The binder covered a surface made up of a helix, a neighbouring strand with accessible backbone, and the loops nearby. The target was a (2Fe-2S) ferredoxin domain-containing protein from Eubacteriales, possibly a single domain of it. The starting design was a 65-residue minibinder that met it with two helices and their connecting loop.

Target sequence: MIELNVCIGSSCHVNGAHNVATSFQHLIEEYGLHDQINFAASFCMRQCGAQGVSVRLNGEPHRIAAESARTWFRENVLPLAGK

Starting design: SPEDEEILANQLEYLELLLEQIREAEQNPGVSEKMVEMLRRQFEKLFGEYQAFKAEVEARAAAAN

This is the structural model for those sequences.
Amino acid sequence: MIELNVCIGSSCHVNGAHNVATSFQHLIEEYGLHDQINFAASFCMRQCGAQGVSVRLNGEPHRIAAESARTWFRENVLPLAGK
Amino acid sequence: SPEDEEILANQLEYLELLLEQIREAEQNPGVSEKMVEMLRRQFEKLFGEYQAFKAEVEARAAAAN
């Protein structure tokens, strides 16, 4: 089971985080990965000072630009799912 | 506090976006039932987080009075 988590910041990034989450959800649907990926979003109280959306993949922290979400998913998540 | 209220407003904004996404997915026959269920689970989880934080904020406000 692949663990994929998006952090939704408390004071910024609402639309950016939504775009990342939506992009991931669409890719999970496109590649049929619903049973291989445990996707979750969480409200985090962490600092929003750094640019990008905070994402965790199998516990490893990543920070990605919202517009890079689809490319990041294809490069980092699909190989784990054997795609 | 003003910071707490802004956090709550942002959380509610995200929940509203997600709910609209769910409603659109439910009406789109091209979207799988697995996807709709995944979205609903996300909403339930996040709504619970919102309610817990809101209760915490209300408790702090009550203690300050």

All structures and effects described here are computed predictions, untested by experiment. Each variant was made from, and compared with, the best design so far, called the template. Mutations always refer to the binder.

## Variant 1: E6T/Q42M

E6T/Q42M made the design bind better in the prediction. Binder Gln42 had hydrogen-bonded to the backbone of target Phe39 and Ala41. Methionine gave up those bonds and lay against target Phe39, Ala40 and Ala41, suggesting that nonpolar packing suited this strand. Binder Glu6 had only grazed the target, and threonine made no lasting contact. Both mutations entered the template.

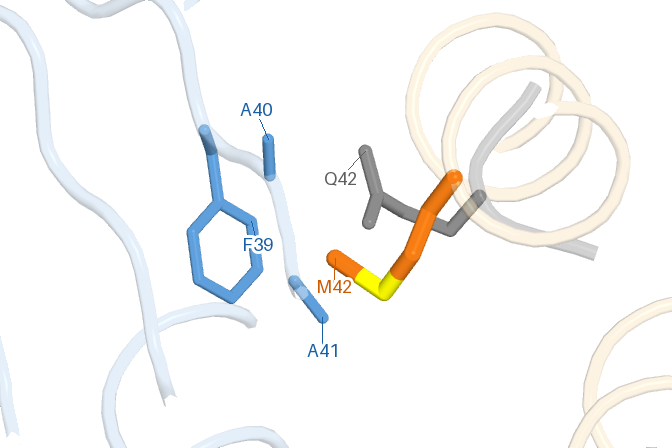
Q42M beside target Phe39, Ala40 and Ala41, with the old side chain in gray, the new one in orange and target residues in blue. Dashes in these pictures mark polar contacts in a single prediction; the text counts only contacts that most of the models share.

## Variant 2: M42I/Y50H

In the presence of M42I/Y50H, predicted binding appeared enhanced. Binder Ile42 stayed against target Phe39 and Ala40 but no longer reached Ala41. Binder His50, like the tyrosine before it, only brushed target Phe43. The contacts did not explain the gain. Both mutations were carried forward.

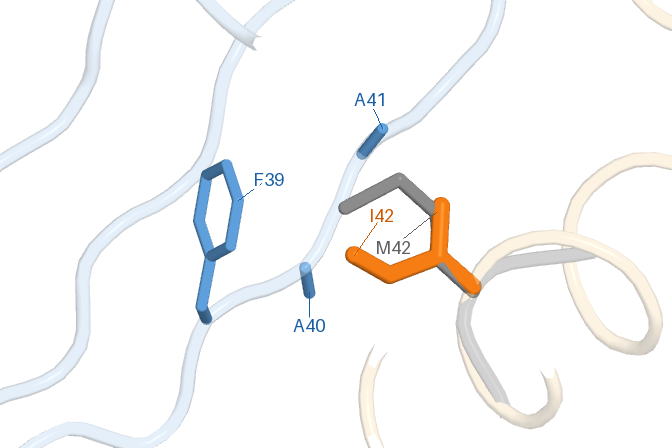
M42I beside target Phe39, Ala40 and Ala41.

## Variant 3: S32L/F53Y

With S32L/F53Y, the binder was predicted to grip the target far worse. Its loop residue Ser32 had hydrogen-bonded to target Glu29 and His34, which a leucine side chain cannot do, and its Phe53 had rested on target Met45. The variant could not be placed reliably, so the loss of a polar anchor was only a possible cause. The template was retained.

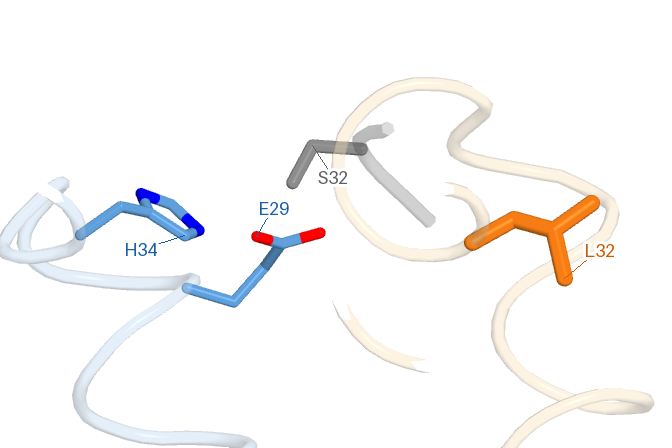
S32L, overlaid on the template's pose, with target Glu29 and His34.

## Variant 4: Q11I/M35T

Q11I/M35T made modelled binding much worse and was dropped. Binder position 11 kept its contact with target Phe43. Binder Met35 had stretched across target Gln25, Ile28, Glu29 and His34, whereas the shorter threonine packed only against Gln25 and hydrogen-bonded to Glu29 and His34. Binder Gln21 also lost its bond to target Gln25. Both new residues are β-branched and may have strained their helices.

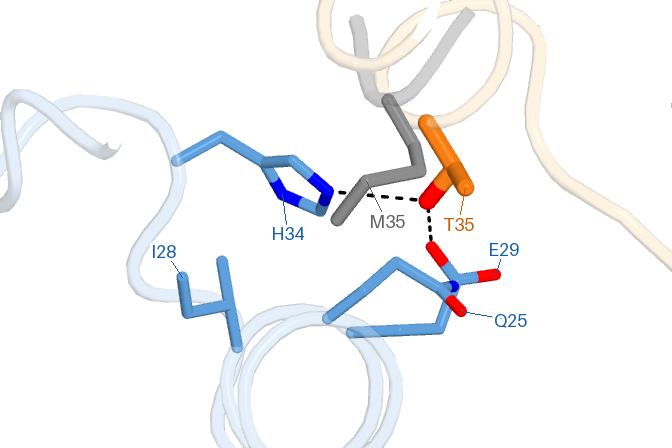
M35T among target Gln25, Ile28, Glu29 and His34.

## Variant 5: T6E/M35F

In the presence of T6E/M35F, computed binding appeared essentially unaffected, so the template stood. Binder Phe35 covered much the same part of the target helix as methionine, exchanging Ile28 for His26. The restored binder Glu6 hardly reached target Ser10, hinting that position 42 had mattered more in the first variant.

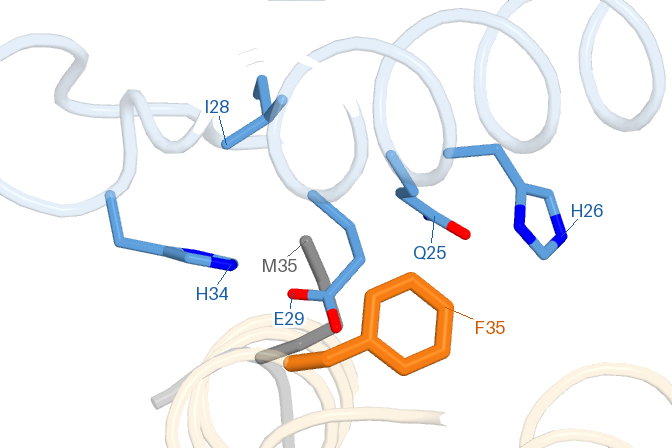
M35F among target Gln25, His26, Ile28, Glu29 and His34.

## Variant 6: Y14E/L46Q

With Y14E/L46Q, the predicted grip was far weaker, and neither mutation was kept. Binder Tyr14 had nestled among target Ile8, Val14, His18 and Phe43, while binder Leu46 lay over target Ala41, Ser42 and Phe43. No dependable pose emerged. Charged and polar groups would probably be costly to bury against this largely hydrophobic patch.

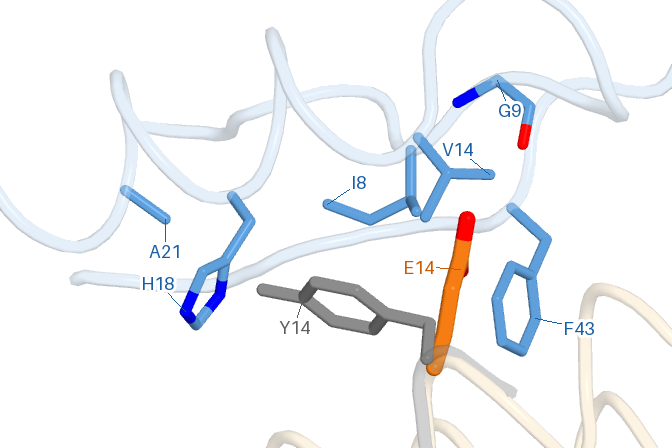
Y14E, overlaid on the template's pose, near target Ile8, Val14, His18 and Phe43.

## Variant 7: Y14F/M35F

Y14F/M35F made no real difference to predicted binding and was not adopted. Binder Phe14 touched the same target residues as tyrosine, suggesting that the ring did most of the work. Binder Phe35 again lay along the target helix, and binder Arg41 gained a hydrogen bond to the backbone of target Phe39.

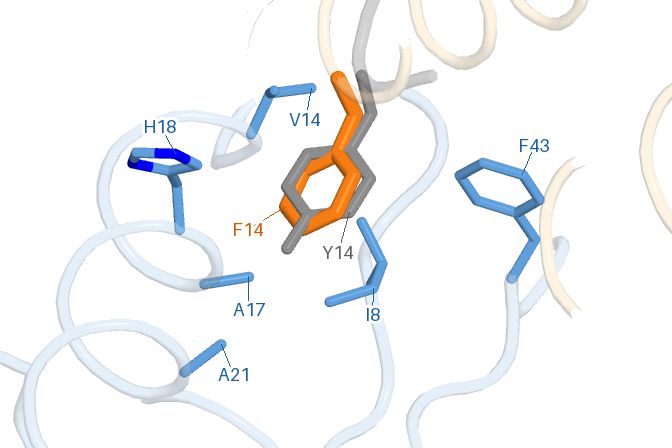
Y14F near target Ile8, Val14, His18 and Phe43.

## Variant 8: N10Y/S32M

In the presence of N10Y/S32M, modelled binding appeared greatly diminished, and the template stayed. Binder Asn10 had sat against target Ser10, and binder Ser32 had bonded to target Glu29 and His34. Tyrosine may have crowded the target loop, and methionine lacks serine's hydroxyl, but the variant's placement was too uncertain to support either explanation.

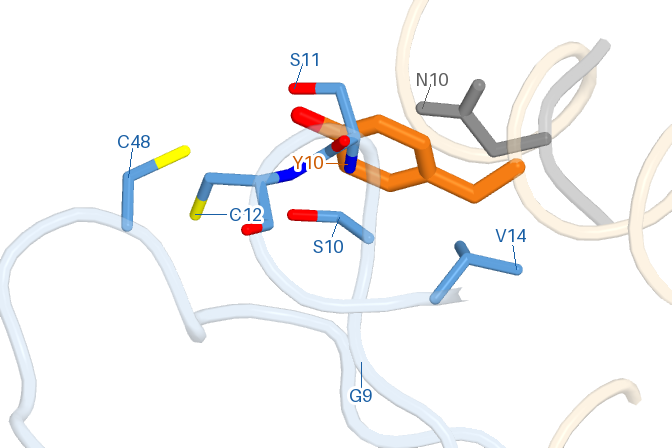
N10Y, overlaid on the template's pose, near target Ser10, Ser11, Cys12 and Val14.

## Variant 9: M35Y/I42N

With M35Y/I42N, the binder was expected to grip about the same, and the pair was set aside. Its Tyr35 lay on the target helix and hydrogen-bonded to His26 there. Its Asn42 traded packing against target Ala40 for a bond to the backbone of target Ala41. A polar residue thus seemed tolerable at position 42, at least in this pairing.

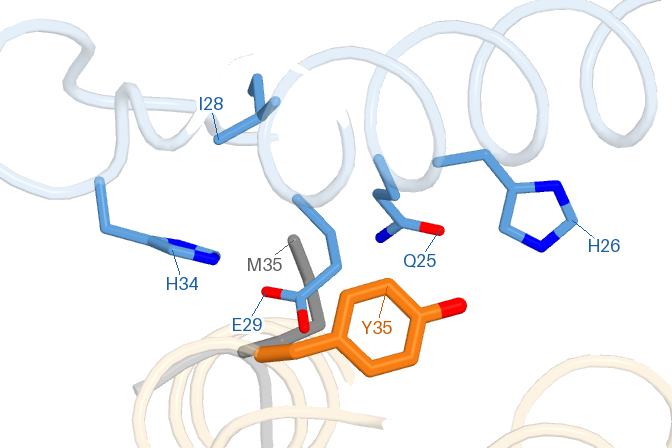
M35Y among target Gln25, His26, Ile28, Glu29 and His34.

## Variant 10: I42W/F53V

I42W/F53V made the design bind far worse in the model and was discarded. Binder Trp42 added contacts with target Ala21 and Ala41, and binder Val53 still touched target Met45, so the contacts alone did not account for the drop. Tryptophan may have been too bulky, or valine may have covered the methionine less well than a ring.

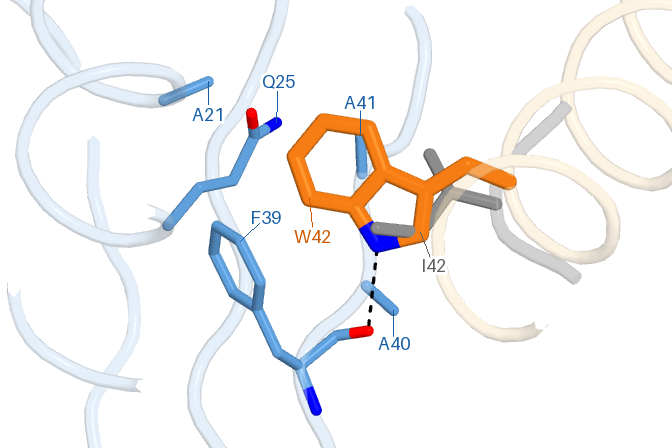
I42W beside target Ala21, Gln25, Phe39, Ala40 and Ala41.

## Variant 11: M35N/E49V

In the presence of M35N/E49V, predicted binding appeared little changed, leaving the template in place. Binder Asn35 kept most of methionine's neighbours and bonded to target His34. Binder Val49 packed against target Phe43, replacing glutamate's bond to that residue's backbone, and binder Lys45 lost its bonds to target Ala41 and Ser42. These polar links were apparently dispensable, or offset by the new contacts.

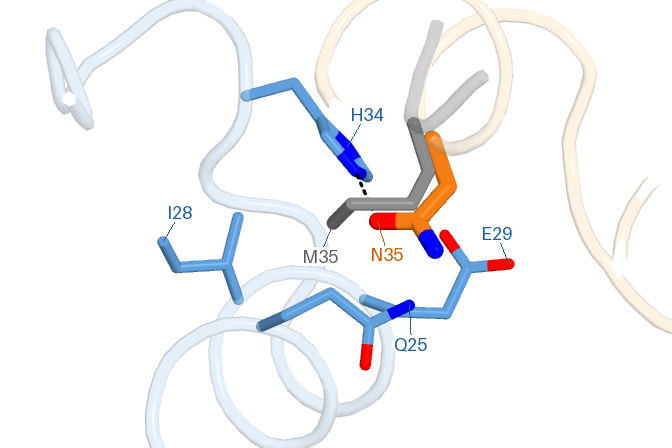
M35N among target Gln25, Ile28, Glu29 and His34.

## Variant 12: N10G/M35F

With N10G/M35F, the computed grip was about the same, and neither mutation was taken up. Where binder Asn10 had pressed on target Ser10, glycine only skimmed target Ser10 and Val14. Binder Phe35 behaved as in variant 5. In this setting the asparagine side chain seemed to contribute little.

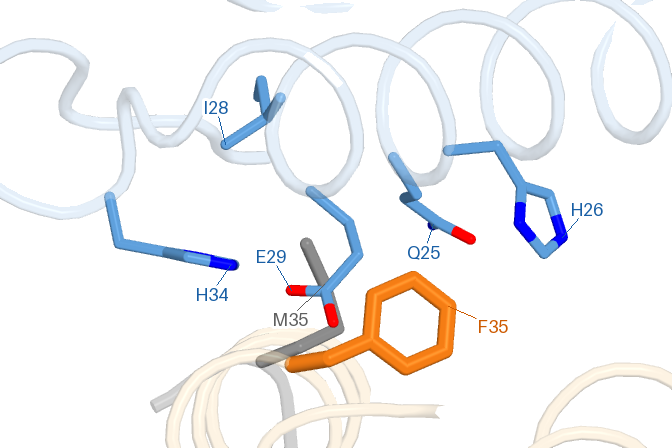
M35F with target Gln25, His26, Ile28, Glu29 and His34.

## Variant 13: N10G/Y14F

N10G/Y14F made predicted binding worse and was not kept. Binder Gly10 formed a backbone-to-backbone hydrogen bond with target Ser10, and binder Phe14 added target Ala17 to tyrosine's contacts, neither of which explained the decline. Each mutation had been tolerated alongside M35F. Together, a helical turn apart, they may have loosened the binder's first helix, or M35F may have masked small costs earlier.

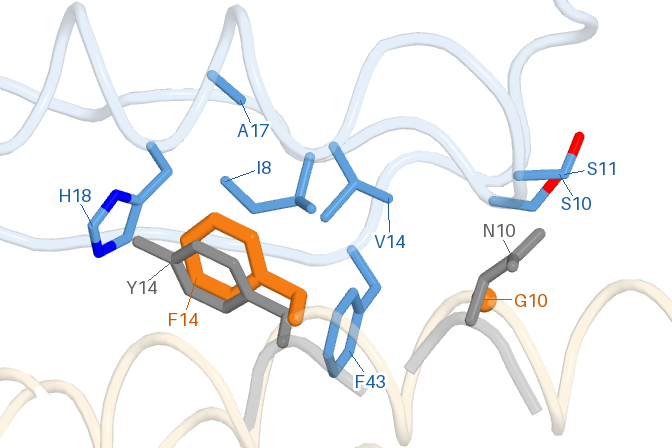
N10G/Y14F near target Ile8, Ser10, Val14, Ala17, His18 and Phe43.

## Variant 14: Y14V/S32E

In the presence of Y14V/S32E, computed binding appeared sharply diminished, and the template was unchanged. Valine at binder position 14 fell short of target His18, which the ring had reached. Binder Glu32 lost serine's hydrogen bonds and scarcely met target Glu29 and His34. Reduced packing and repulsion between the glutamates were both plausible causes.

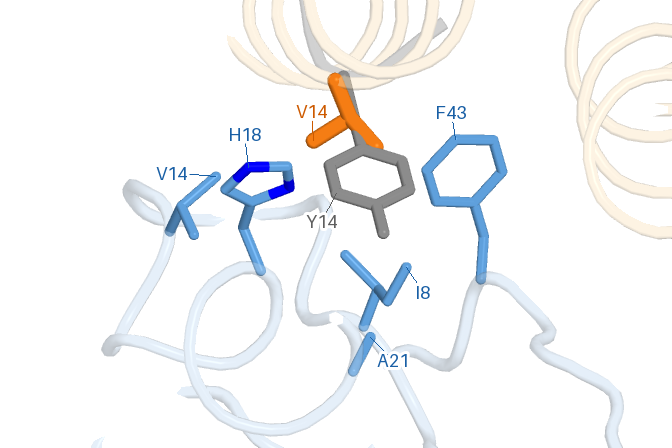
Y14V near target Ile8, Val14, His18, Ala21 and Phe43.

## Variant 15: Q21D/V31R

With Q21D/V31R, the binder was predicted to grip the target better. Its Gln21 had hydrogen-bonded to target Gln25, whereas aspartate bonded to target His18, a good partner for a carboxylate. Binder Val31 had grazed target Glu29; arginine also touched it only lightly, along with target His26, but may have added charge attraction. Their contributions could not be separated, and both joined the template.

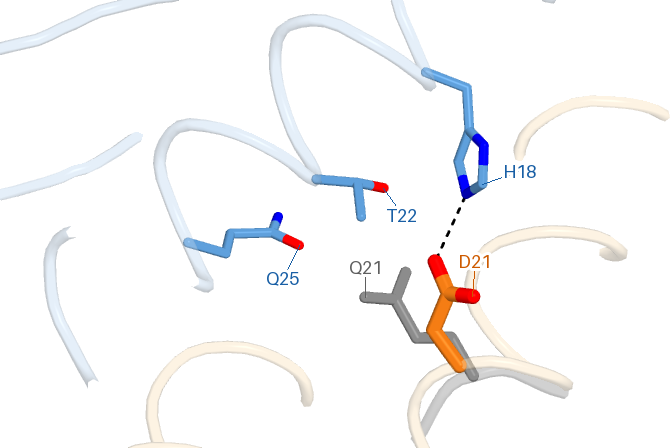
Q21D beside target His18, Thr22 and Gln25.

## Variant 16: K34L/E49M

K34L/E49M made modelled binding far worse and was rejected. Binder Leu34 still touched target His34 but lost lysine's salt bridge to target Asp35. Binder Met49 lay against target Ser42 and Phe43 without glutamate's backbone bond, and binder Tyr14 lost contact with target Phe43. Since valine had been tolerated at position 49, the salt bridge was the likelier cause, though it was not tested alone.

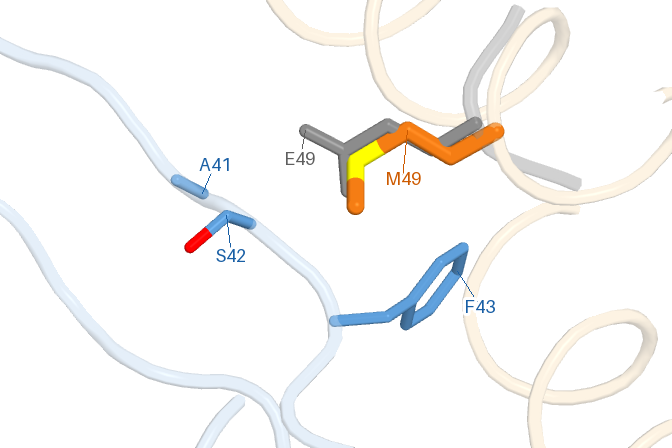
E49M beside target Ala41, Ser42 and Phe43.

## The resulting design

The best design was variant 15, which carried E6T/Q21D/V31R/Q42I/Y50H relative to the starting design and was predicted to bind far better than it.

Final sequence: SPEDETILANQLEYLELLLEDIREAEQNPGRSEKMVEMLRRIFEKLFGEHQAFKAEVEARAAAAN

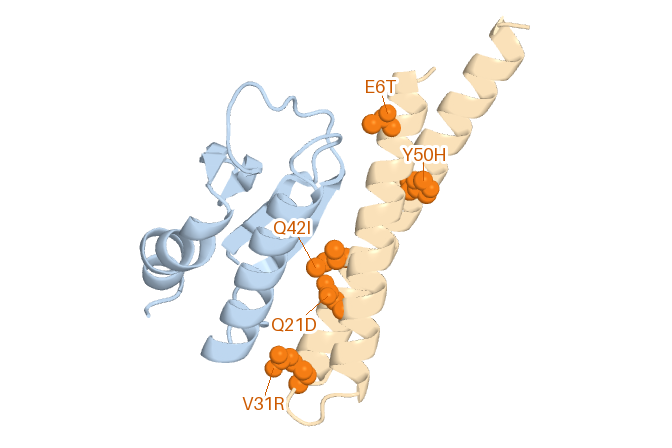
The final complex, with the target in pale blue, the binder in pale orange and side chains that differ from the start as orange spheres.

## What this target wants

The predictions favored a hydrophobic centre, with an aromatic ring at binder position 14 against target Ile8, Val14, His18 and Phe43. The best design also kept binder Leu46 on the target strand and binder Phe53 on target Met45. Binder position 42 did best with a medium-sized nonpolar residue against target Phe39, although asparagine was tolerated.

Around that centre, they favored matched polar partners: binder Ser32 for target Glu29, binder Lys34 for target Asp35, and binder Asp21, introduced with Arg31, for target His18. Binder position 35 was permissive, accepting methionine, phenylalanine, tyrosine or asparagine.

The predictions argued against replacing binder Ser32 with a larger residue, removing the ring at position 14, or losing the positive charge at position 34. They also disfavored Q11I/M35T, I42W/F53V and N10G/Y14F. Because mutations always came in pairs, preferences at single positions remain inferences.